Scientist: Our target is a domain of the human collagen XXI alpha-1 chain, UniProt Q96P44, and the binder is a nanobody.

Target sequence: GFDILLGLDVNKKVKKRIQLSPKKIKGYEVTSKVDLSELTSNVFPEGLPPSYVFVSTQRFKVKKIWDLWRILTIDGRPQIAVTLNGVDKILLFTTTSVINGSQVVTFANPQVKTLFDEGWHQIRLLVTEQDVTLYIDDQQIENKPLHPVLGILINGQTQIGKYSGKEETVQFDVQKLRIYCDP

Starting nanobody: EVQLVESGGGVVQPGGSLRLSCAASGFTFSDYALYWYRQAAGIERELIASIYSGGSTNYVDSVKGRFTISRDNSENTMYLQMNSLRAEDTGLYYCARVEYDYVWGSYEYFDYWGQGTLVTVSS

Structure prediction before any mutation:
Amino acid sequence: GFDILLGLDVNKKVKKRIQLSPKKIKGYEVTSKVDLSELTSNVFPEGLPPSYVFVSTQRFKVKKIWDLWRILTIDGRPQIAVTLNGVDKILLFTTTSVINGSQVVTFANPQVKTLFDEGWHQIRLLVTEQDVTLYIDDQQIENKPLHPVLGILINGQTQIGKYSGKEETVQFDVQKLRIYCDP
Amino acid sequence: EVQLVESGGGVVQPGGSLRLSCAASGFTFSDYALYWYRQAAGIERELIASIYSGGSTNYVDSVKGRFTISRDNSENTMYLQMNSLRAEDTGLYYCARVEYDYVWGSYEYFDYWGQGTLVTVSS
């Protein structure tokens, strides 16, 4: 698996920690002044397999549209993105597609709105060659089909916590951001 | 109104150097990644380098090691330092701001371009 927080040097770039007890540190408080970006070739040197599991644990107060995680092409277009739309309180998953290069899957089930209650939530996306399944806090929410995917180009940037279409960092808290590969 | 204005092009001998500038206005400069493209006669415009708001950069292989992209957010200006220039580097150089937004169930892409500055590498 891949630890995206480690891959983007979050432990070096983010000074503020979220502490549960004197000896237990649970996560990172990301401020708008931090830039959590890295060359995709450094984070995913062999790209991503067509099947994988994305897992994140975060809380946020943001009411705008932002990318929790994105992998951009060299010319700045999203190849993969997990987007939190705070306006409509929905989740969007972007991945590659043999049709027009990319595809967007919208998760608008009413249960998705719980992500926007300013509390800690786990997002799990189970991505296969045929579909993607969203779980929130260990509860299966929705399964949606995918068109056939392409591999990713690794010559761009991998980023976390950015407003969609912009380079401005979102203020949010994060405990976990990982990719698990499933052969 | 978004404006991007390139300058610094000119005629240079092979092996020489030039520094291009892109002056930006009409938007919050530090919120956007910026890009240099070039276009040789009879060829489609090609990306050559990118720079993100935090200073991270990407380069295509043909310029890697020879060109350096940089930005000064306090001056709203992006630069391209071009060293070890070759004849195949001849062309019109553009700066660009690429933007996307989620609209109507899909991403919409918005490209903003300058007018270009000409670089000629000849003996």
């Amino acid at each position: 698996g891949f630890d995206i927080l480690l891959g983007l040097d979050v432990n070096k770039k983010v000074k503020k920690r979220i502490q549960l007890s004197p000896k237990k540190i649970k996560g990172y408080e990301v401020t708008s002044k931090v830039d959590l970006s890295e060359l995709t070739s450094n984070v995913f040197p062999e790209g991503l397999p067509p099947s994988y599991v994305f897992v994140s644990t975060q809380r946020f107060k943001v009411k705008k549209i932002w990318d929790l995680w994105r992998i951009l092409t060299i010319d700045g277009r999203p190849q993969i993105a997990v987007t939190l739309n705070g306006v409509d309180k929905i989740l969007l998953f972007t991945t590659t597609s043999v049709i027009n290069g990319s595809q967007v899957v919208t998760f608008a089930n009413p249960q998705v709105k719980t992500l926007f209650d300013e509390g800690w939530h786990q997002i799990r996306l189970l991505v296969t060659e045929q579909d993607v399944t969203l779980y929130i806090d260990d509860q299966q929410i929705e399964n949606k089909p995918l068109h056939p995917v392409l591999g990713i180009l690794i010559n761009g940037q991998t980023q976390i916590g950015k407003y969609s279409g912009k380079e401005e960092t979102v203020q949010f808290d994060v405990q976990k951001l990982r990719i698990y590969c499933d052969p | 109104e978004v404006q991007l204005v390139e300058s610094g092009g000119g005629v240079v001998q092979p092996g020489g150097s030039l520094r291009l500038s892109c002056a930006a206005s009409g938007f919050t400069f530090s919120d956007y990644a910026l890009y240099w493209y070039r276009q040789a006669a009879g060829i489609e415009r090609e990306l050559i380098a990118s720079i993100y708001s935090g200073g991270s950069t990407n380069y295509v292989d043909s310029v890697k090691g020879r060109f350096t992209i940089s930005r000064d957010n306090s001056e709203n200006t992006m630069y391209l330092q071009m060293n070890s220039l070759r004849a195949e580097d001849t062309g019109l150089y553009y700066c660009a701001r690429v933007e996307y937004d989620y609209v109507w169930g899909s991403y919409e892409y918005f490209d903003y371009w300058g007018q270009g500055t000409l670089v000629t590498v000849s003996s």

Where does it sit?

Colleague: Across several target strands and their neighboring loops, notably those spanning T73 to P78 and S164 to E168. Numbering is sequential along each chain, with no antibody scheme. All structures and binding outcomes here are computational estimates, and none has been measured.

Scientist: What happens to binding in the nanobody's W104S mutant?

Colleague: It is predicted to go up, so this becomes the parent, the design that subsequent mutations are added to and judged against. Neither residue at this CDR3 position steadily touches the target, so contacts don't explain the gain.

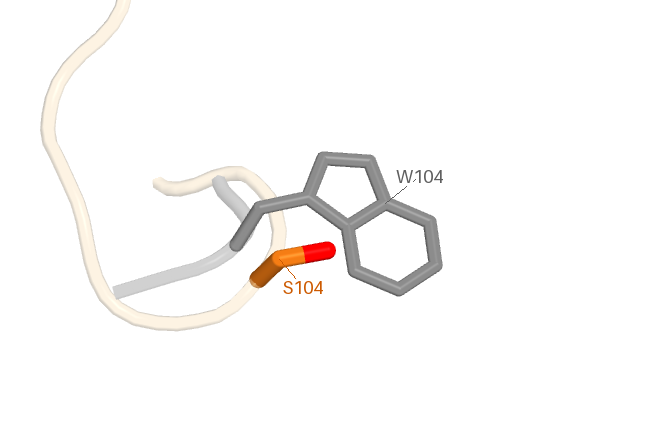
W104S, with the old side chain gray and the new one orange; target residues, otherwise blue, are too distant to appear. Dashes in these pictures mark polar contacts in a single prediction; the description keeps to bonds found in a majority of the models.

Scientist: Good or bad for binding: S50T with S104W?

Colleague: Bad, by prediction, so the parent stays. In CDR2, S50 only grazes target I74, while threonine hydrogen-bonds to its backbone. However, binder G54 and N58 lose hydrogen bonds to target D35 and Q157, respectively. With tryptophan back at 104, we can't single out the threonine.

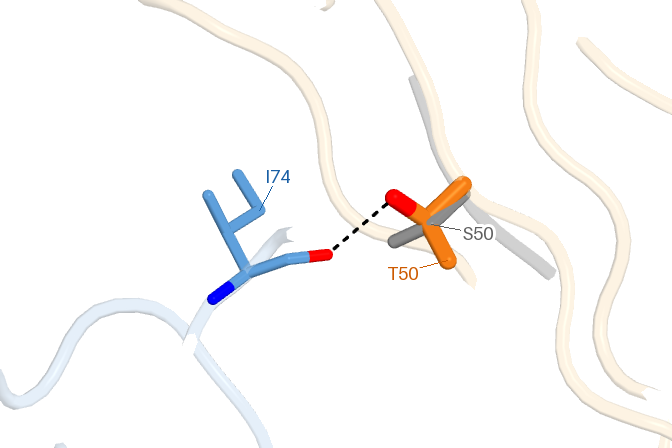
S50T beside target I74.

Scientist: What is the impact of S56R with S104W?

Colleague: Predicted binding strength decreases. In CDR2, S56 hydrogen-bonds to target Q157. Arginine instead rests against it and forms a salt bridge with target E38, but approaches the target's positive K13. The same G54 and N58 bonds vanish, and W104 again clouds the cause.

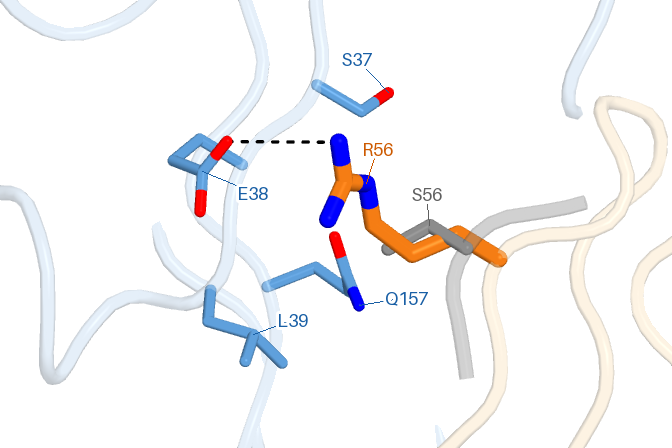
S56R with target S37, E38, L39 and Q157.

Scientist: Is combining S50L, S53Y and Y107S a gain or a loss?

Colleague: A large predicted loss. In the parent, binder S53 lies against target E167, and Y107 against target P78, T94 and V104. The mutant can't be placed reliably, so its contacts are unknown. Two bulkier CDR2 residues might crowd the interface, but no mutation is isolated.

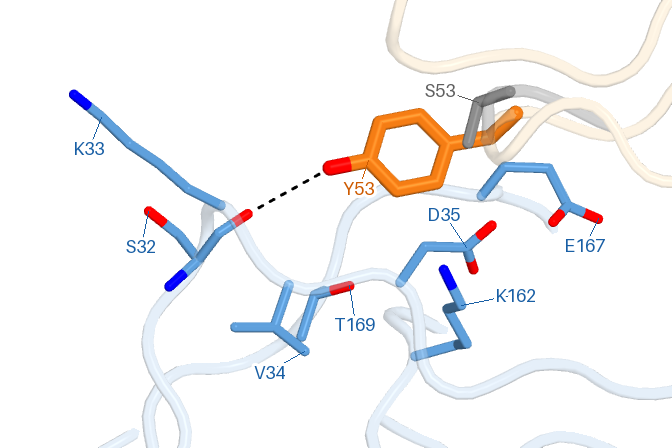
S53Y with nearby target residues, including D35, K162 and E167.

Scientist: Should V98L with S104W go into affinity maturation?

Colleague: No, the pair is expected to undermine binding. In CDR3, V98 hardly reaches target D75. Leucine meets it but offers nothing to its charge, and binder N58 loses contact with target G156. The restored W104 could also account for the drop.

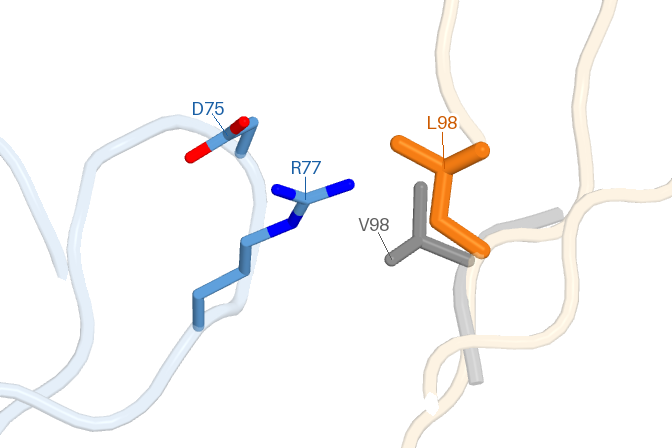
V98L beside target D75 and R77.

Scientist: What happens with D101R, V103E, S104H and S106T together?

Colleague: Computed binding goes up, making this the new parent. None of these CDR3 positions holds a steady target contact before or after. An effect on loop shape or charge is possible, but the contacts give no explanation.

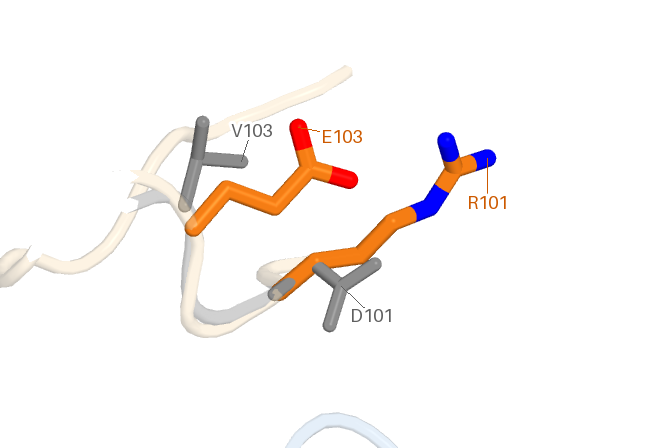
D101R and V103E, with no target residue near enough to draw.

Scientist: Good or bad: Y32W with Y107S?

Colleague: Neither, in the prediction, and the parent stays. Either ring at CDR1 position 32 lies against target K166. Shrinking Y107 loosens its contact with target V104, while new contacts elsewhere, including a hydrogen bond from binder S53 to the target's E167 backbone, may compensate.

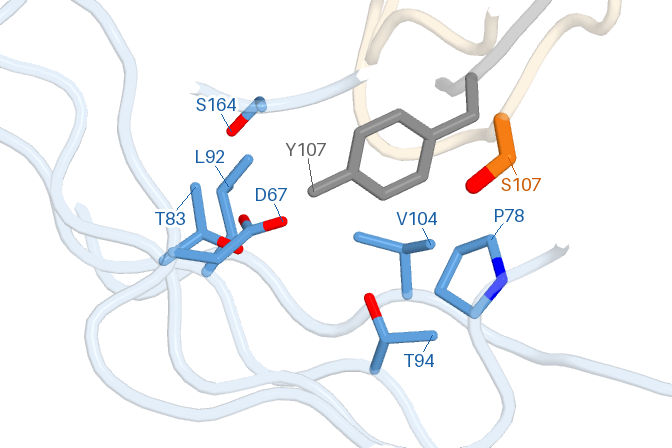
Y107S amid target residues including P78, T94 and V104.

Scientist: How do D31S and G54S together affect binding strength?

Colleague: It decreases in the model. Both positions keep their backbone hydrogen bonds, to target E167 and D35 respectively, and S31 removes a negative charge near target E168. Yet binder Y32 loses its packing against target K166, as do Y52 and S53 against target E167. That may outweigh the hydrogen bonds Y52 and S53 gain.

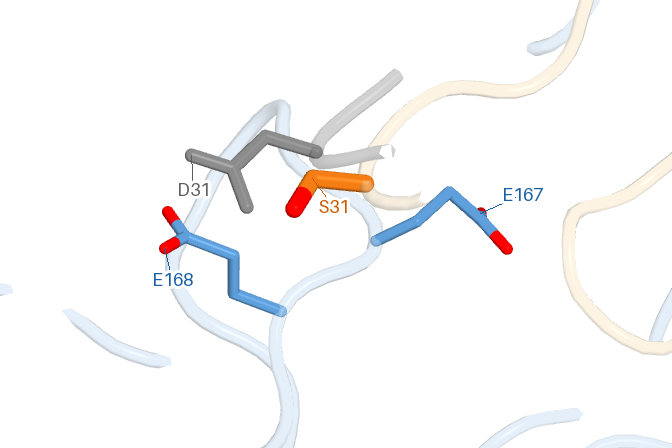
D31S beside target E167 and E168.

Scientist: Gain or loss: R101D, E103V and T106S?

Colleague: A predicted loss, again with no steady target contacts to explain it. These reversions leave H104 in place, suggesting that at least one of the parent's R101, E103 and T106 contributes.

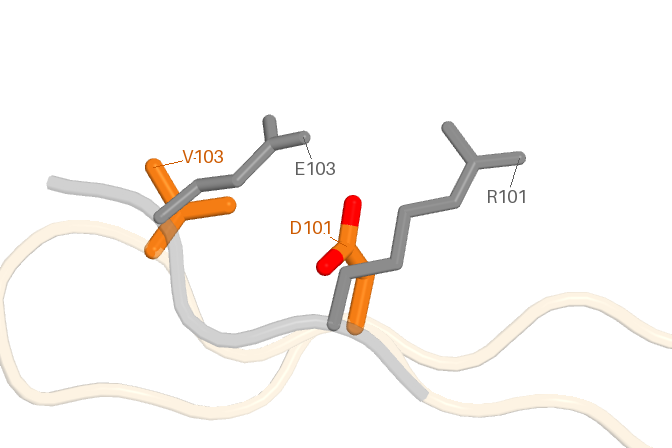
R101D and E103V, with no target residue within drawing range.

Scientist: Should N58Y with V98K go forward?

Colleague: It's optional, as predicted binding is about the same, and the parent stays. Lysine forms a salt bridge with target D75. In CDR2, tyrosine keeps N58's contact with target I74 but loses its hydrogen bonds to target Q157 and the N155 backbone. The effects may cancel.

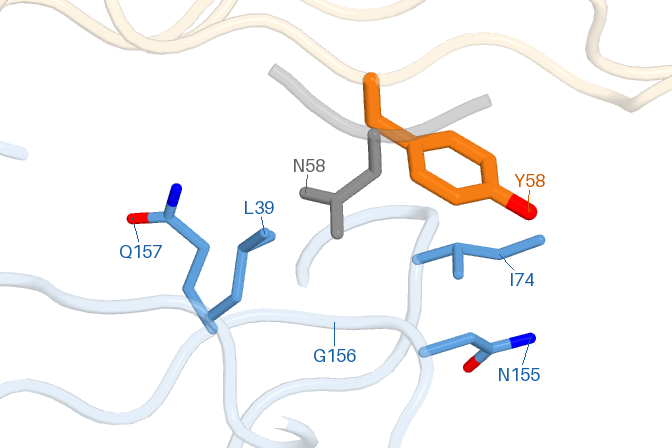
N58Y with target residues including I74, N155 and Q157.

Scientist: What happens with V98K alone?

Colleague: Binding is predicted to rise, and this becomes the parent. Where valine scarcely reaches target D75, the long, positive lysine pairs with it, apparently outweighing repulsion from target R77. Binder N58 keeps its hydrogen bonds, supporting the idea that N58Y offsets this benefit.

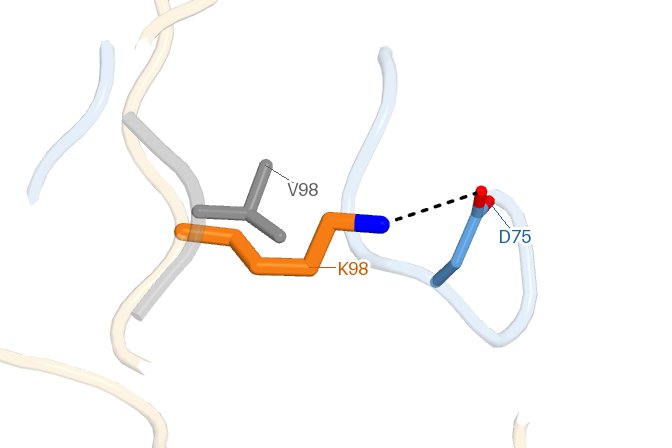
V98K beside target D75.

Scientist: Good or bad: S56Y?

Colleague: Bad for predicted binding. Tyrosine lies against target L39 and Q157 but gives up serine's hydrogen bond to Q157. Binder G54 and N58 also lose their bonds to target D35 and N155, respectively. As with arginine, bulk here may unsettle CDR2.

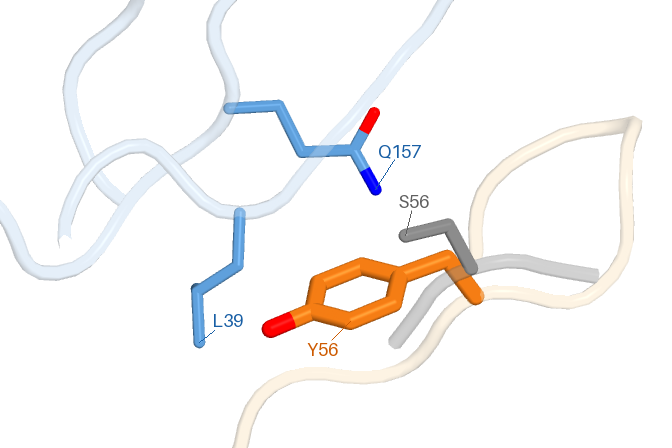
S56Y beside target L39 and Q157.

Scientist: What is the impact of G54S with N58W?

Colleague: Modelled binding strength is essentially unaffected, so neither is kept. S54 retains the backbone bond to target D35 and adds packing there. W58 touches target I74 without asparagine's hydrogen bonds. A new bond from binder Y52 to the I74 backbone may help make up the difference.

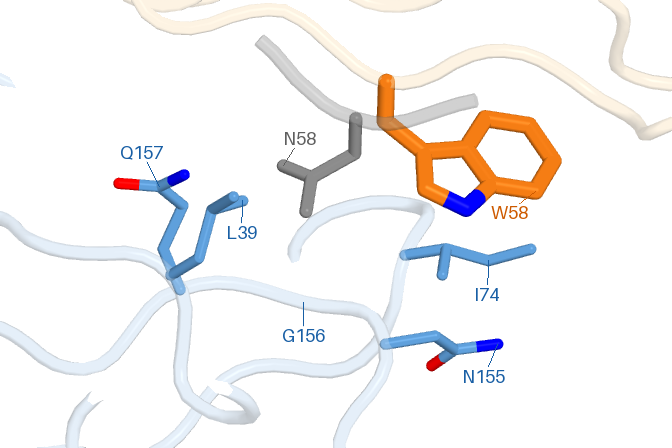
N58W with target residues including I74, N155 and Q157.

Scientist: Is Y112V a gain or a loss?

Colleague: A predicted gain, and it is kept. Neither residue at this CDR3 position steadily contacts the target, so the effect may be indirect. Binder K98 adds a hydrogen bond to the target's D75 backbone and binder Y35 meets target G76, although N58 loses some packing against target Q157.

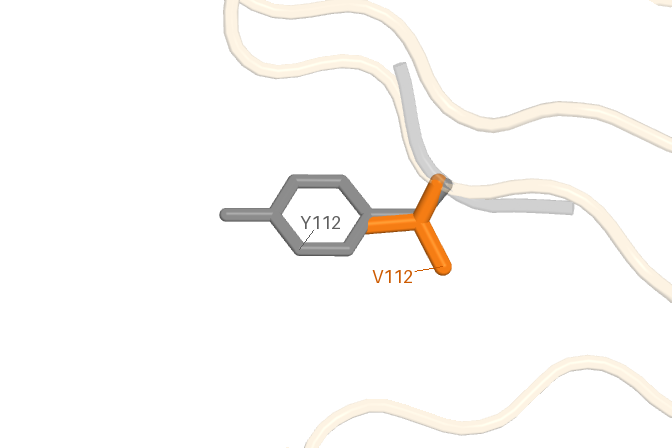
Y112V, with no target residue close enough to show.

Scientist: Which design is best overall?

Colleague: That one, carrying V98K, D101R, V103E, W104H, S106T and Y112V. It is predicted to bind far better than the start, with a confidently modelled interface.

Final nanobody: EVQLVESGGGVVQPGGSLRLSCAASGFTFSDYALYWYRQAAGIERELIASIYSGGSTNYVDSVKGRFTISRDNSENTMYLQMNSLRAEDTGLYYCARKEYRYEHGTYEYFDVWGQGTLVTVSS

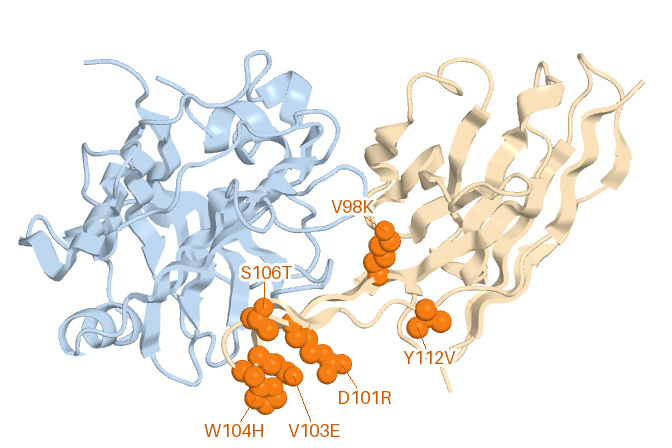
The final complex, with the target pale blue, the binder pale orange and side chains that differ from the start as orange spheres.

Scientist: So what does this target want from a binder?

Colleague: The predictions favor complementary charges, with binder K98 facing target D75 and binder D111 facing target R77. Tyrosines supply much of the remaining interface: binder Y100 hydrogen-bonds to target D67 and R70, Y102 and Y107 cover the strands around target V104, and Y32, Y35, Y52 and Y109 meet the target's loops. Most of these are never varied, so their importance is inferred from contacts.

In CDR2, the predictions favor compact residues that hydrogen-bond, with G54 reaching target D35 through its backbone, and S56 and N58 reaching target Q157. Away from the interface, they prefer valine to tyrosine at binder position 112, and favor R101, E103, H104 and T106 as a group. They argue against tryptophan at 104, bulky side chains at 56, and especially enlarging 50 and 53 while removing the ring at 107.